Client: Which surface of the target does this antibody Fv cover?

Consultant: A mostly helical face of bacterial formate dehydrogenase subunit delta, where hydrophobic side chains lie among polar ones. Every structure and binding effect discussed here is computed rather than measured.

Client: The target sequence is: MRTQREQLLVMLNQIIDNNSYDRSPEQTADATATHLQKFWARSMKQQIIAYMDEDGSELCETGRLAVQKLQSI

The starting binder is: VH: QVQLVESGGGLVQPGGSLRLSCAASGLTFSDYAFNWVRQAPGKGLEWVSVIFEGGVVVYADSVKGRFTISRHNSKNTLYLEMNSLRPEDTAVYYCARVLEDEGMRMDVWGQGTTVTVSS VL: DIQLTQSPSSLSASVGDRVTITCQASQDFGIAINWYQQKPGKAPKLLIYDTSKLHTGVPSRFSASGSGTDFTFTISSLQPEDIATYYCQHSVINSGDSKTFGGGTKVEIK

Here is the predicted structure of the unmutated complex.
């Protein structure tokens, strides 16, 4: 079984993929951040934000931008 | 009193299409998100799709590319357009109001409409 | 994806018995659980939301609690009208996950 971090990254990448059609990376990041805000539990949002602040090396460019946007909410 | 009433179910052959409607009353329809949830005979509940008040939609993988959720706010009506239907889509389909401020709870449900996909 | 496993899948109890149903999440993501009652031939009804909050108009014999991966739903004194199937549900939707509901627990009277 994946670690919690690995599972969150898989889930995040699926959301990014689902929001990327006919969109710029900025638009995809906005849509992804909105999805995280609405559908992720508080602890999941806290964990992904902490990962970005700590290391974030496995976040793709759009993923980093989405988590940054989530953090600004 | 808030009420949701589904319609449009029926018998259809595999590969066919149906459009379900969910008529809402007693609410400001444009303020809310709505789910479609289905239940195959003798089985549990399965989430199908959500539409948010701003028009953002999300689908279960099992229906993505075949089903389209939509809303017509001035008619207080939610829709589910179902294409390329399969026998495993046979179910009672419920619409439900979603209270997203409170963890996406579904506090009002319709009575359901039955879709049967069979040769 | 976060899956919910409900136990038991069915049970029989006498009127007045305490009934407990469990719901276990596959991952501890700090999720909240909603509980629904579905009587035979009827649409589901919301009973409990946000893990432990009673929905308006729901009798106080219904309660729930839990955290992490382990959640419980209790009927303190089973009544004849409580014959139903009960479902737990989480609100976390990853874009392909259609498994937000537990498998259900059918409750019958002996």
């Amino acid at each position: 079984m994946r670690t919690q971090r690995e599972q969150l990254l898989v889930m995040l990448n699926q959301i990014i993929d689902n929001n990327s059609y006919d969109r710029s990376p900025e638009q995809t990041a906005d849509a992804t951040a909105t999805h995280l805000q609405k559908f992720w539990a508080r602890s999941m949002k806290q964990q992904i934000i902490a990962y970005m602040d700590e290391d974030g090396s496995e976040l793709c460019e759009t993923g980093r931008l989405a988590v940054q946007k989530l953090q600004s909410i | 009193q808030v009420q949701l009433v589904e319609s449009g179910g029926g018998l259809v052959q595999p590969g066919g299409s149906l459009r379900l409607s969910c008529a809402a009353s007693g609410l400001t329809f444009s303020d809310y998100a709505f789910n479609w949830v289905r239940q195959a005979p003798g089985k549990g509940l399965e989430w199908v799709s959500v539409i948010f008040e701003g028009g953002v939609v999300v689908y279960a993988d099992s229906v993505k590319g075949r089903f389209t959720i939509s809303r017509h706010n001035s008619k207080n009506t939610l829709y589910l357009e179902m294409n390329s239907l399969r026998p495993e889509d046979t179910a009672v389909y419920y619409c439900a109001r979603v209270l997203e401020d409170e963890g996406m709870r579904m506090d009002v449900w319709g009575q359901g409409t039955t879709v049967t996909v069979s040769s | 994806d976060i899956q919910l496993t409900q136990s038991p899948s069915s049970l029989s109890a006498s009127v007045g018995d305490r009934v407990t149903i469990t719901c276990q999440a596959s991952q501890d993501f700090g999720i909240a659980i909603n509980w629904y009652q579905q009587k035979p031939g009827k649409a589901p009804k919301l009973l409990i939301y946000d893990t432990s909050k009673l929905h308006t108009g729901v009798p106080s014999r219904f309660s729930a609690s839990g955290s992490g991966t382990d959640f419980t739903f209790t009927i303190s004194s089973l009544q004849p009208e409580d014959i139903a199937t009960y479902y737990c549900q989480h609100s976390v939707i990853n874009s392909g996950d259609s498994k937000t509901f537990g498998g259900g627990t059918k409750v019958e009277i002996k």

Where do they meet?

Consultant: Numbering sequentially along each chain, VL Phe29 rests against target Gln4, Gln7, Leu8 and Met44. VL residues 92 to 95 reach target Met11, Gln14, Ile15, Asn18, His35, Phe39 and Met44. VH covers target Lys38 and Phe39, with VH Glu100 forming a salt bridge to the lysine.

Client: In the first round, is VH M104P with VL I31L/S95P going to bind worse?

Consultant: No, it is predicted to bind better, and it becomes the current lead. VL Pro95 trades serine's hydrogen bond to target Asn18 for packing against Ile15 and Asn18. VH Pro104 keeps methionine's contact with target Phe39, while VL residue 31 goes from grazing target Ala41 to no lasting contact. Elsewhere, VH gains packing against target Thr34, His35 and Lys38. The prolines may steady their loops, but no single swap can take the credit.

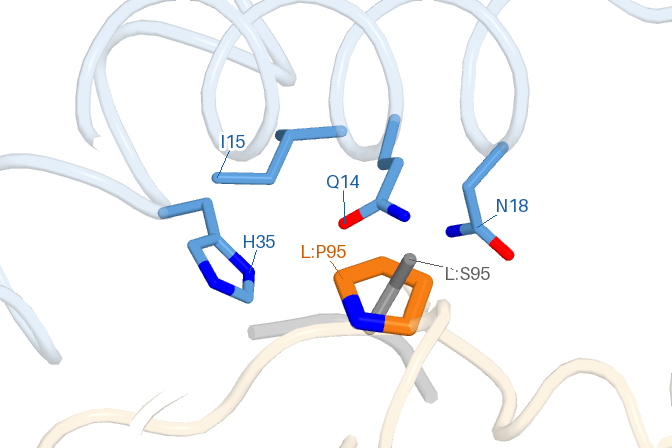
VL S95P beside target Gln14, Ile15, Asn18 and His35, with the old side chain gray, the new one orange and target residues blue. In every panel, a dashed line is a polar contact in that particular model; a bond that most other predictions lack is treated as absent in the text.

Client: My colleague thinks VH V58I with VL F29K/P95A binds more poorly than the current lead. Is that true?

Consultant: Yes, predicted binding is far poorer, with no reliable placement on the target. In the lead, VH Val58 touches target His35, and VL Pro95 meets target Ile15 and Asn18. VL Phe29 lies against target Leu8 and Met44, where a charged lysine plausibly fits badly.

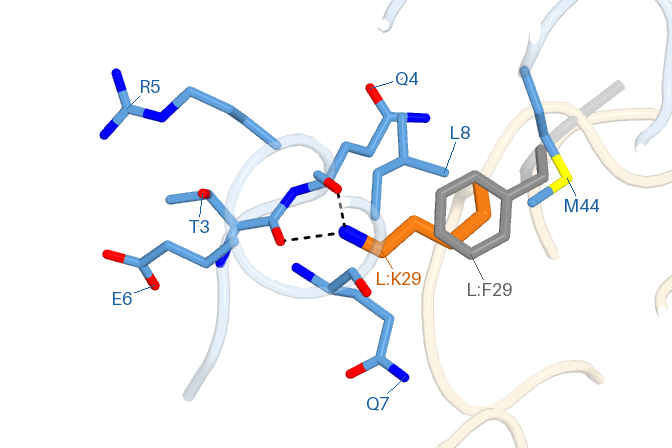
VL F29K with target Gln4, Gln7, Leu8 and Met44.

Client: Is VH Y59H with VL I93V expected to increase affinity?

Consultant: No, little change is expected, so the lead stays. VH residue 59 only brushes target Asn18 either way. VL Val93 keeps isoleucine's packing against target Phe39 and adds some against His35. Its hydrogen bond to His35 also survives, presumably because it uses the backbone.

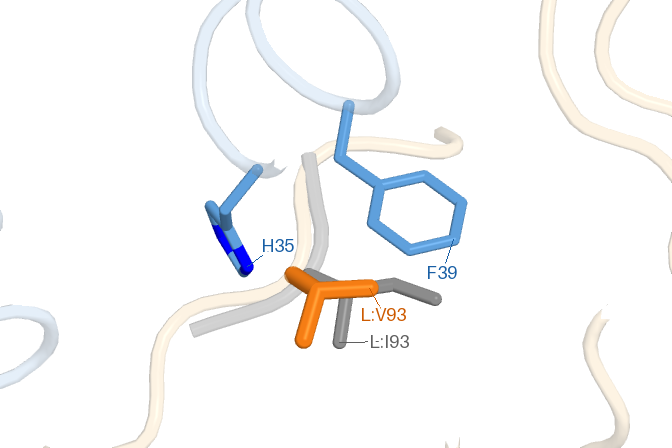
VL I93V with target His35 and Phe39.

Client: VH F52Y with VL S91Y/V92E: keep or toss?

Consultant: Toss; modelled binding worsens sharply, and the new contacts are uncertain. In the lead, VH Phe52 lies against target Thr34, His35, Lys38 and Phe39, VL Ser91 grazes Phe39, and VL Val92 meets target Trp40 and Met44. A charge beside that hydrophobic pair could be costly, as could crowding by either tyrosine.

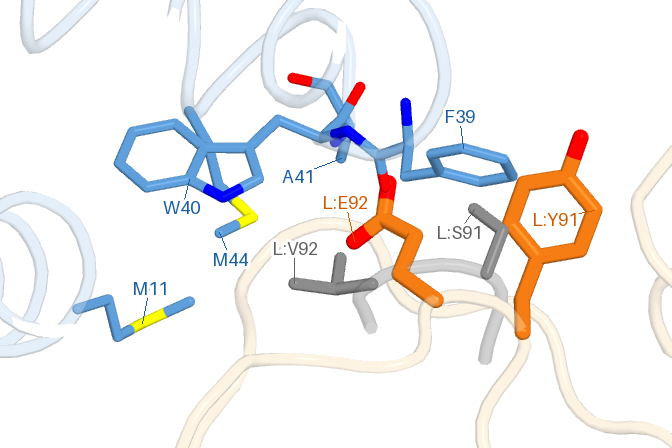
VL S91Y/V92E with target Met11, Phe39, Trp40 and Met44.

Client: How does VH V58K with VL F29Y look for binding?

Consultant: Very poor; predicted binding drops steeply, without a dependable structure. Lysine brings length and charge where VH Val58 meets target His35. Tyrosine adds a hydroxyl to the ring lying against target Leu8 and Met44. Either might be responsible.

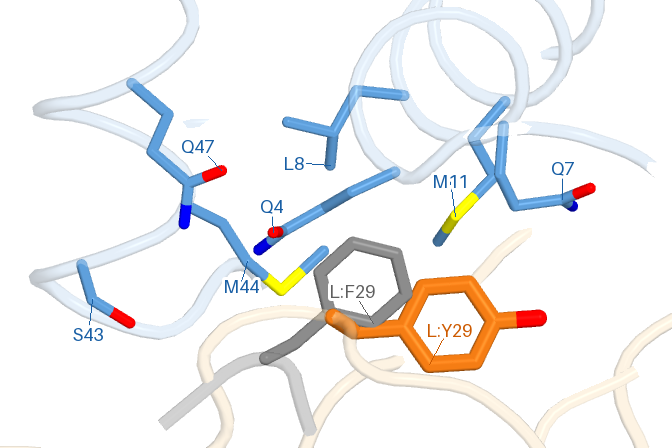
VL F29Y with target Gln4, Gln7, Leu8 and Met44.

Client: Is VL S91L/P95Q going to bind worse?

Consultant: Yes, worse in the prediction. VL Leu91 packs against target Phe39, which serine hardly reaches, but VL Gln95 gives up proline's contacts with target Ile15 and Asn18 and merely skims Gln14. That loss seems to outweigh the gain.

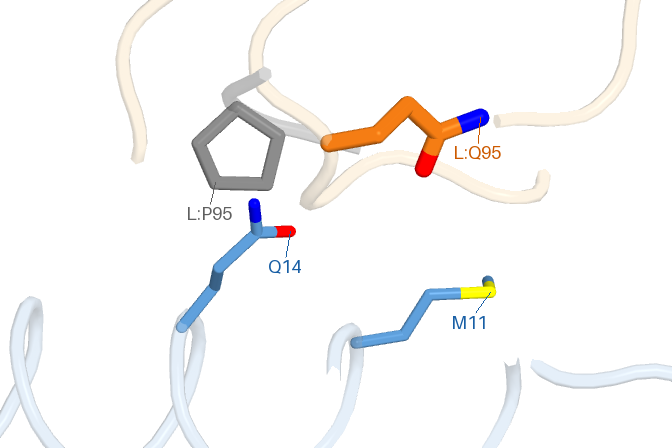
VL P95Q near target Met11 and Gln14, with the old binder laid onto the new pose.

Client: My colleague expects VL D28L/N94Y to weaken binding. Do you agree?

Consultant: Yes, it is predicted to be weaker, though its placement is unclear. In the lead, VL Asp28 makes a backbone hydrogen bond to target Gln4, while VL Asn94 touches target Met11 and hydrogen-bonds to Gln14. Tyrosine may be too bulky to take over that role.

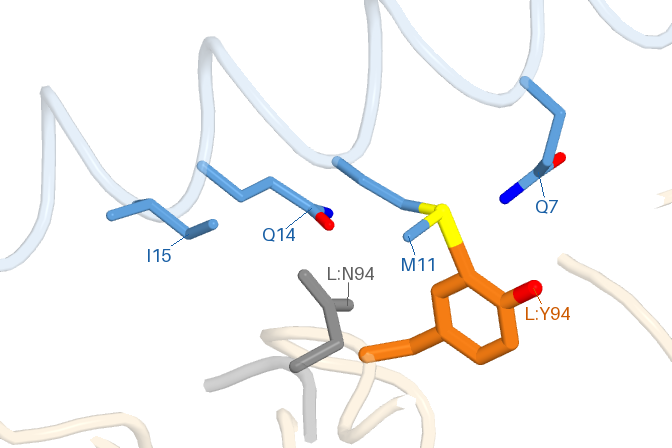
VL N94Y with target Gln7, Met11, Gln14 and Ile15.

Client: Should VH F52L with VL F29S/N94L raise affinity?

Consultant: No, a large decrease is expected, and no trustworthy pose emerges. Serine probably cannot fill the space VL Phe29 occupies by target Leu8 and Met44. VL Leu94 has no side-chain group to hydrogen-bond with target Gln14, and VH Leu52 lacks the ring that meets target His35 and Phe39.

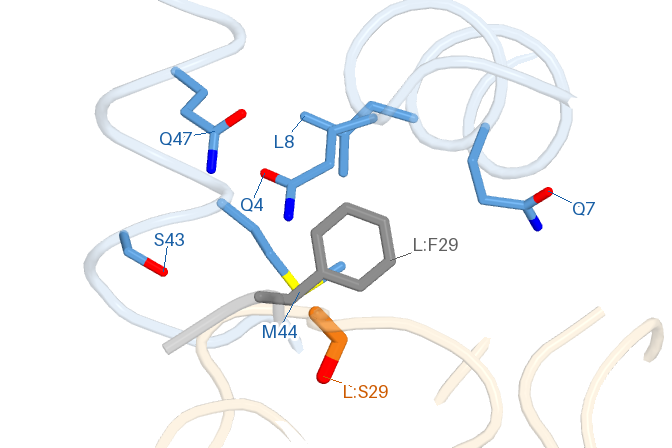
VL F29S near target Gln4, Gln7, Leu8 and Met44, with the variant laid onto the earlier design's pose.

Client: VH V56I/P104L with VL G96L: keep or toss, binding-wise?

Consultant: Either; computed binding is about the same, and the lead is retained. VH Ile56 extends valine's contact with target Ala31 to Asn19 and His35, and VH Leu104 still meets target Phe39. VL Leu96 covers target Val10, Met11 and Gln14, where glycine only brushes Gln14. However, VH Phe52 loses target Thr34 and Lys38, and VH Val50 loses Phe39, so gains and losses may cancel.

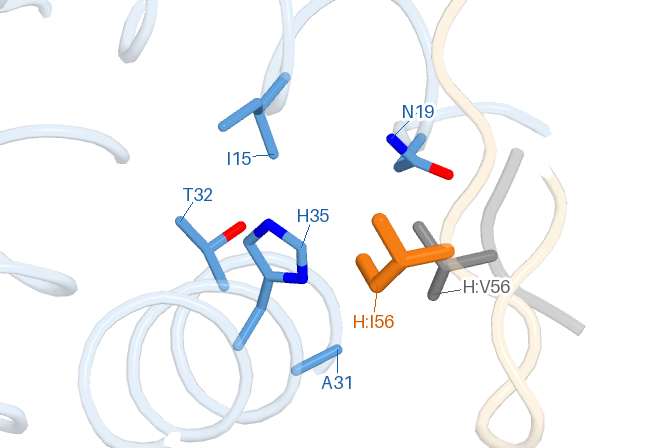
VH V56I near target Asn19, Ala31 and His35, with the old binder laid onto the new pose.

Client: How does VL D28P/G30F/L31I look?

Consultant: Poor; modelled binding deteriorates, and the pose is unresolved. In the lead, VL Asp28 bonds through its backbone to target Gln4, VL Gly30 skims target Ala41 and Ser43, and VL Leu31 has no stable contact. A rigid proline and a bulky phenylalanine could distort the loop around VL Phe29.

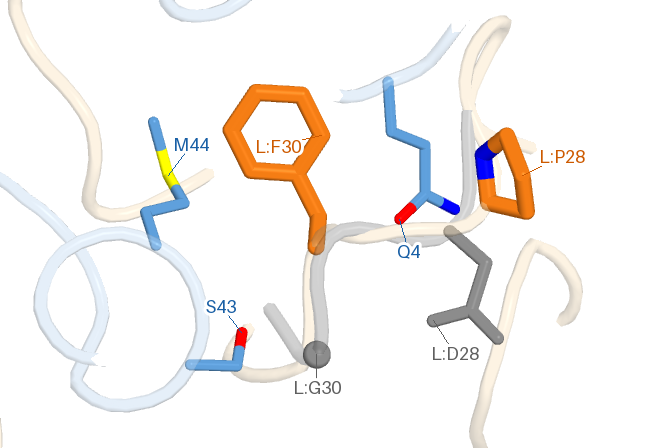
VL D28P/G30F with target Gln4, Ser43 and Met44.

Client: Will VH V58T with VL F29H/V92T bind worse?

Consultant: Yes, far worse by prediction, with no reliable new contacts to inspect. Each swap makes a hydrophobic side chain more polar: VH Val58 against target His35, VL Phe29 against Leu8 and Met44, and VL Val92 against Trp40 and Met44. Burying polar groups without partners is a likely cost.

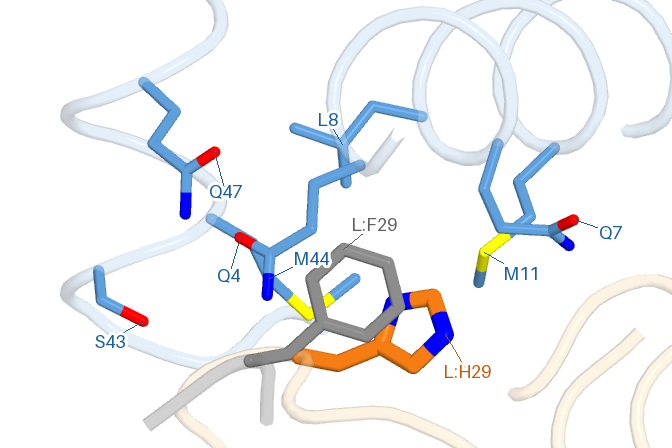
VL F29H near target Gln4, Leu8, Met11 and Met44, with the variant laid onto the earlier design's pose.

Client: Is my colleague right that VL S91P/P95N binds more poorly than the lead?

Consultant: Yes, according to the prediction. VL residue 91 still hardly reaches target Phe39, and VL Asn95 keeps proline's contacts with target Ile15 and Asn18 while adding Gln14. Those contacts don't explain the decline, though VH Val58 losing target His35 suggests a shifted fit.

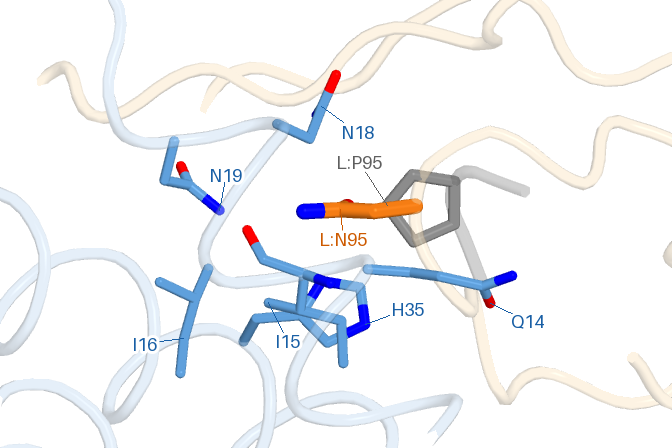
VL P95N with target Gln14, Ile15, Asn18 and His35.

Client: Is VH V57T/E100H with VL F29V expected to increase affinity?

Consultant: No, a steep fall is expected, and the binding geometry is uncertain. Histidine probably forfeits VH Glu100's salt bridge to target Lys38, and valine offers target Leu8 and Met44 less surface than VL Phe29 does. VH Val57 only grazes target Asn18, Asn19 and Arg23, so its swap may matter less.

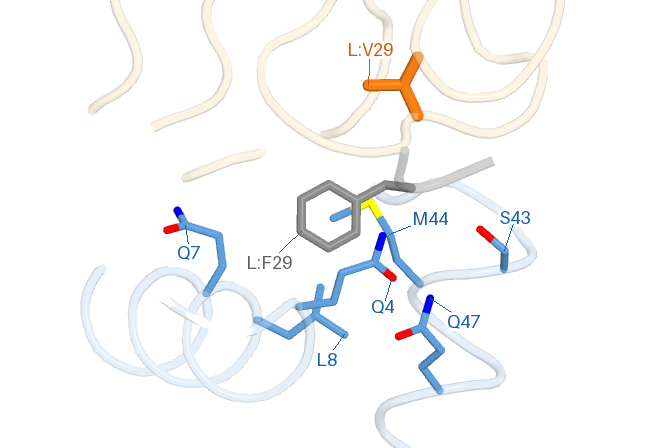
VL F29V near target Gln4, Gln7, Leu8 and Met44, with the variant laid onto the earlier design's pose.

Client: VH F52E with VL I93L: keep or toss?

Consultant: Keep; predicted binding improves greatly, making this the current lead. VH Glu52 loses phenylalanine's contact with target Thr34, but still packs against His35, Lys38 and Phe39 and adds a hydrogen bond to His35. VL Leu93 preserves the backbone bond to target His35 and the contact with Phe39. Nearby, VH Val56 reaches target Thr34, VH Val57 makes a backbone hydrogen bond to target Asn19, and VH Val98 meets Phe39. A carboxylate plausibly suits a site bordered by histidine and lysine, but neither swap is seen alone.

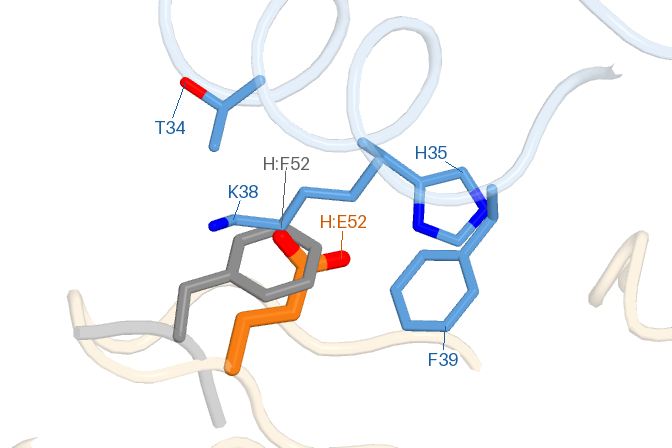
VH F52E with target Thr34, His35, Lys38 and Phe39.

Client: How does VH V98I with VL A32Y/P95S look?

Consultant: Promising: computed binding improves, and these swaps carry forward. VL Pro95 now rests against target Gln14; serine keeps that contact and restores the hydrogen bond to Asn18. VH Ile98 still meets target Phe39, and VL residue 32 has no lasting contact either way. VH Val58 and VL Asn94 gain target Ile15, and Asn94 bonds to target Met11's backbone. Together these may outweigh VH Glu52 losing target Lys38 and VH Val56 losing Thr34.

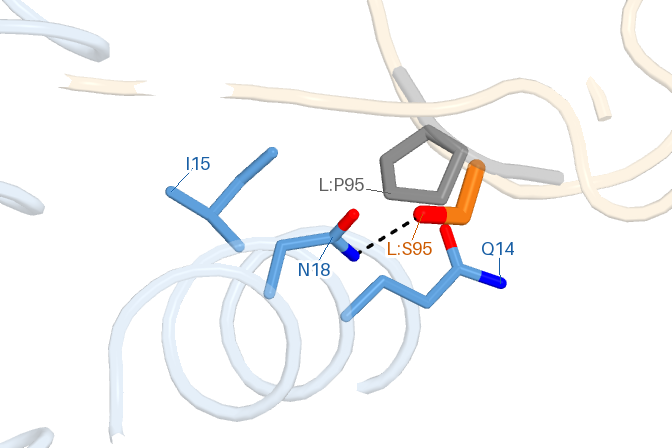
VL P95S with target Gln14, Ile15 and Asn18.

Client: Which design is best overall?

Consultant: That one, predicted to bind far better than the start, with a confidently modelled interface. It carries VH F52E/V98I/M104P and VL I31L/A32Y/I93L, with VL residue 95 back at serine.

Its sequence is: VH: QVQLVESGGGLVQPGGSLRLSCAASGLTFSDYAFNWVRQAPGKGLEWVSVIEEGGVVVYADSVKGRFTISRHNSKNTLYLEMNSLRPEDTAVYYCARILEDEGPRMDVWGQGTTVTVSS VL: DIQLTQSPSSLSASVGDRVTITCQASQDFGLYINWYQQKPGKAPKLLIYDTSKLHTGVPSRFSASGSGTDFTFTISSLQPEDIATYYCQHSVLNSGDSKTFGGGTKVEIK

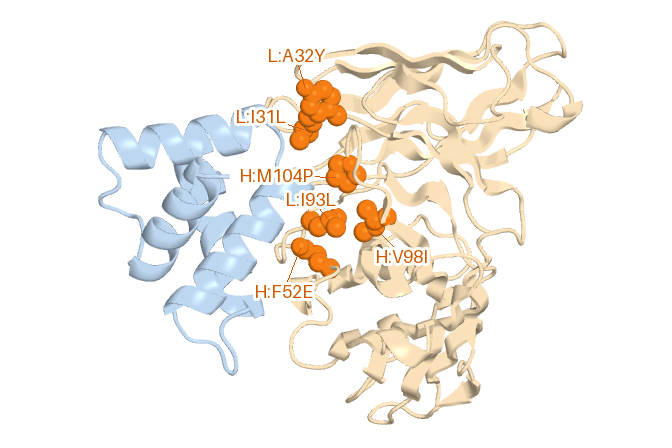
The whole final complex, with the target pale blue, the binder pale orange and side chains that differ from the start as orange spheres.

Client: So what does this target want from a binder?

Consultant: The predictions favor phenylalanine at VL 29, against target Leu8 and Met44, supported by hydrophobic VL Val92. Every variant replacing that phenylalanine fares far worse, though always alongside other swaps. Around target Phe39 they favor nonpolar side chains such as VL Leu93, VH Ile98 and VH Pro104, with some latitude in shape, and VH Val58 suits target Ile15 and His35.

Among polar contacts, they favor acids facing target His35 and Lys38: VH Glu52 for the former, VH Glu53 and Glu100 for the latter. Small hydrogen-bonding residues suit the neighboring surface, with VL Asn94 reaching target Met11 and Trp40, and VL Ser95 reaching Asn18, although proline at 95 also appears in an improved design.

With the same caution about combined swaps, they argue against charged or polar side chains at VH 58 and VL 92, bulky replacements for VL Asn94, changes to VL Ser91, and reshaping the loop around VL Phe29.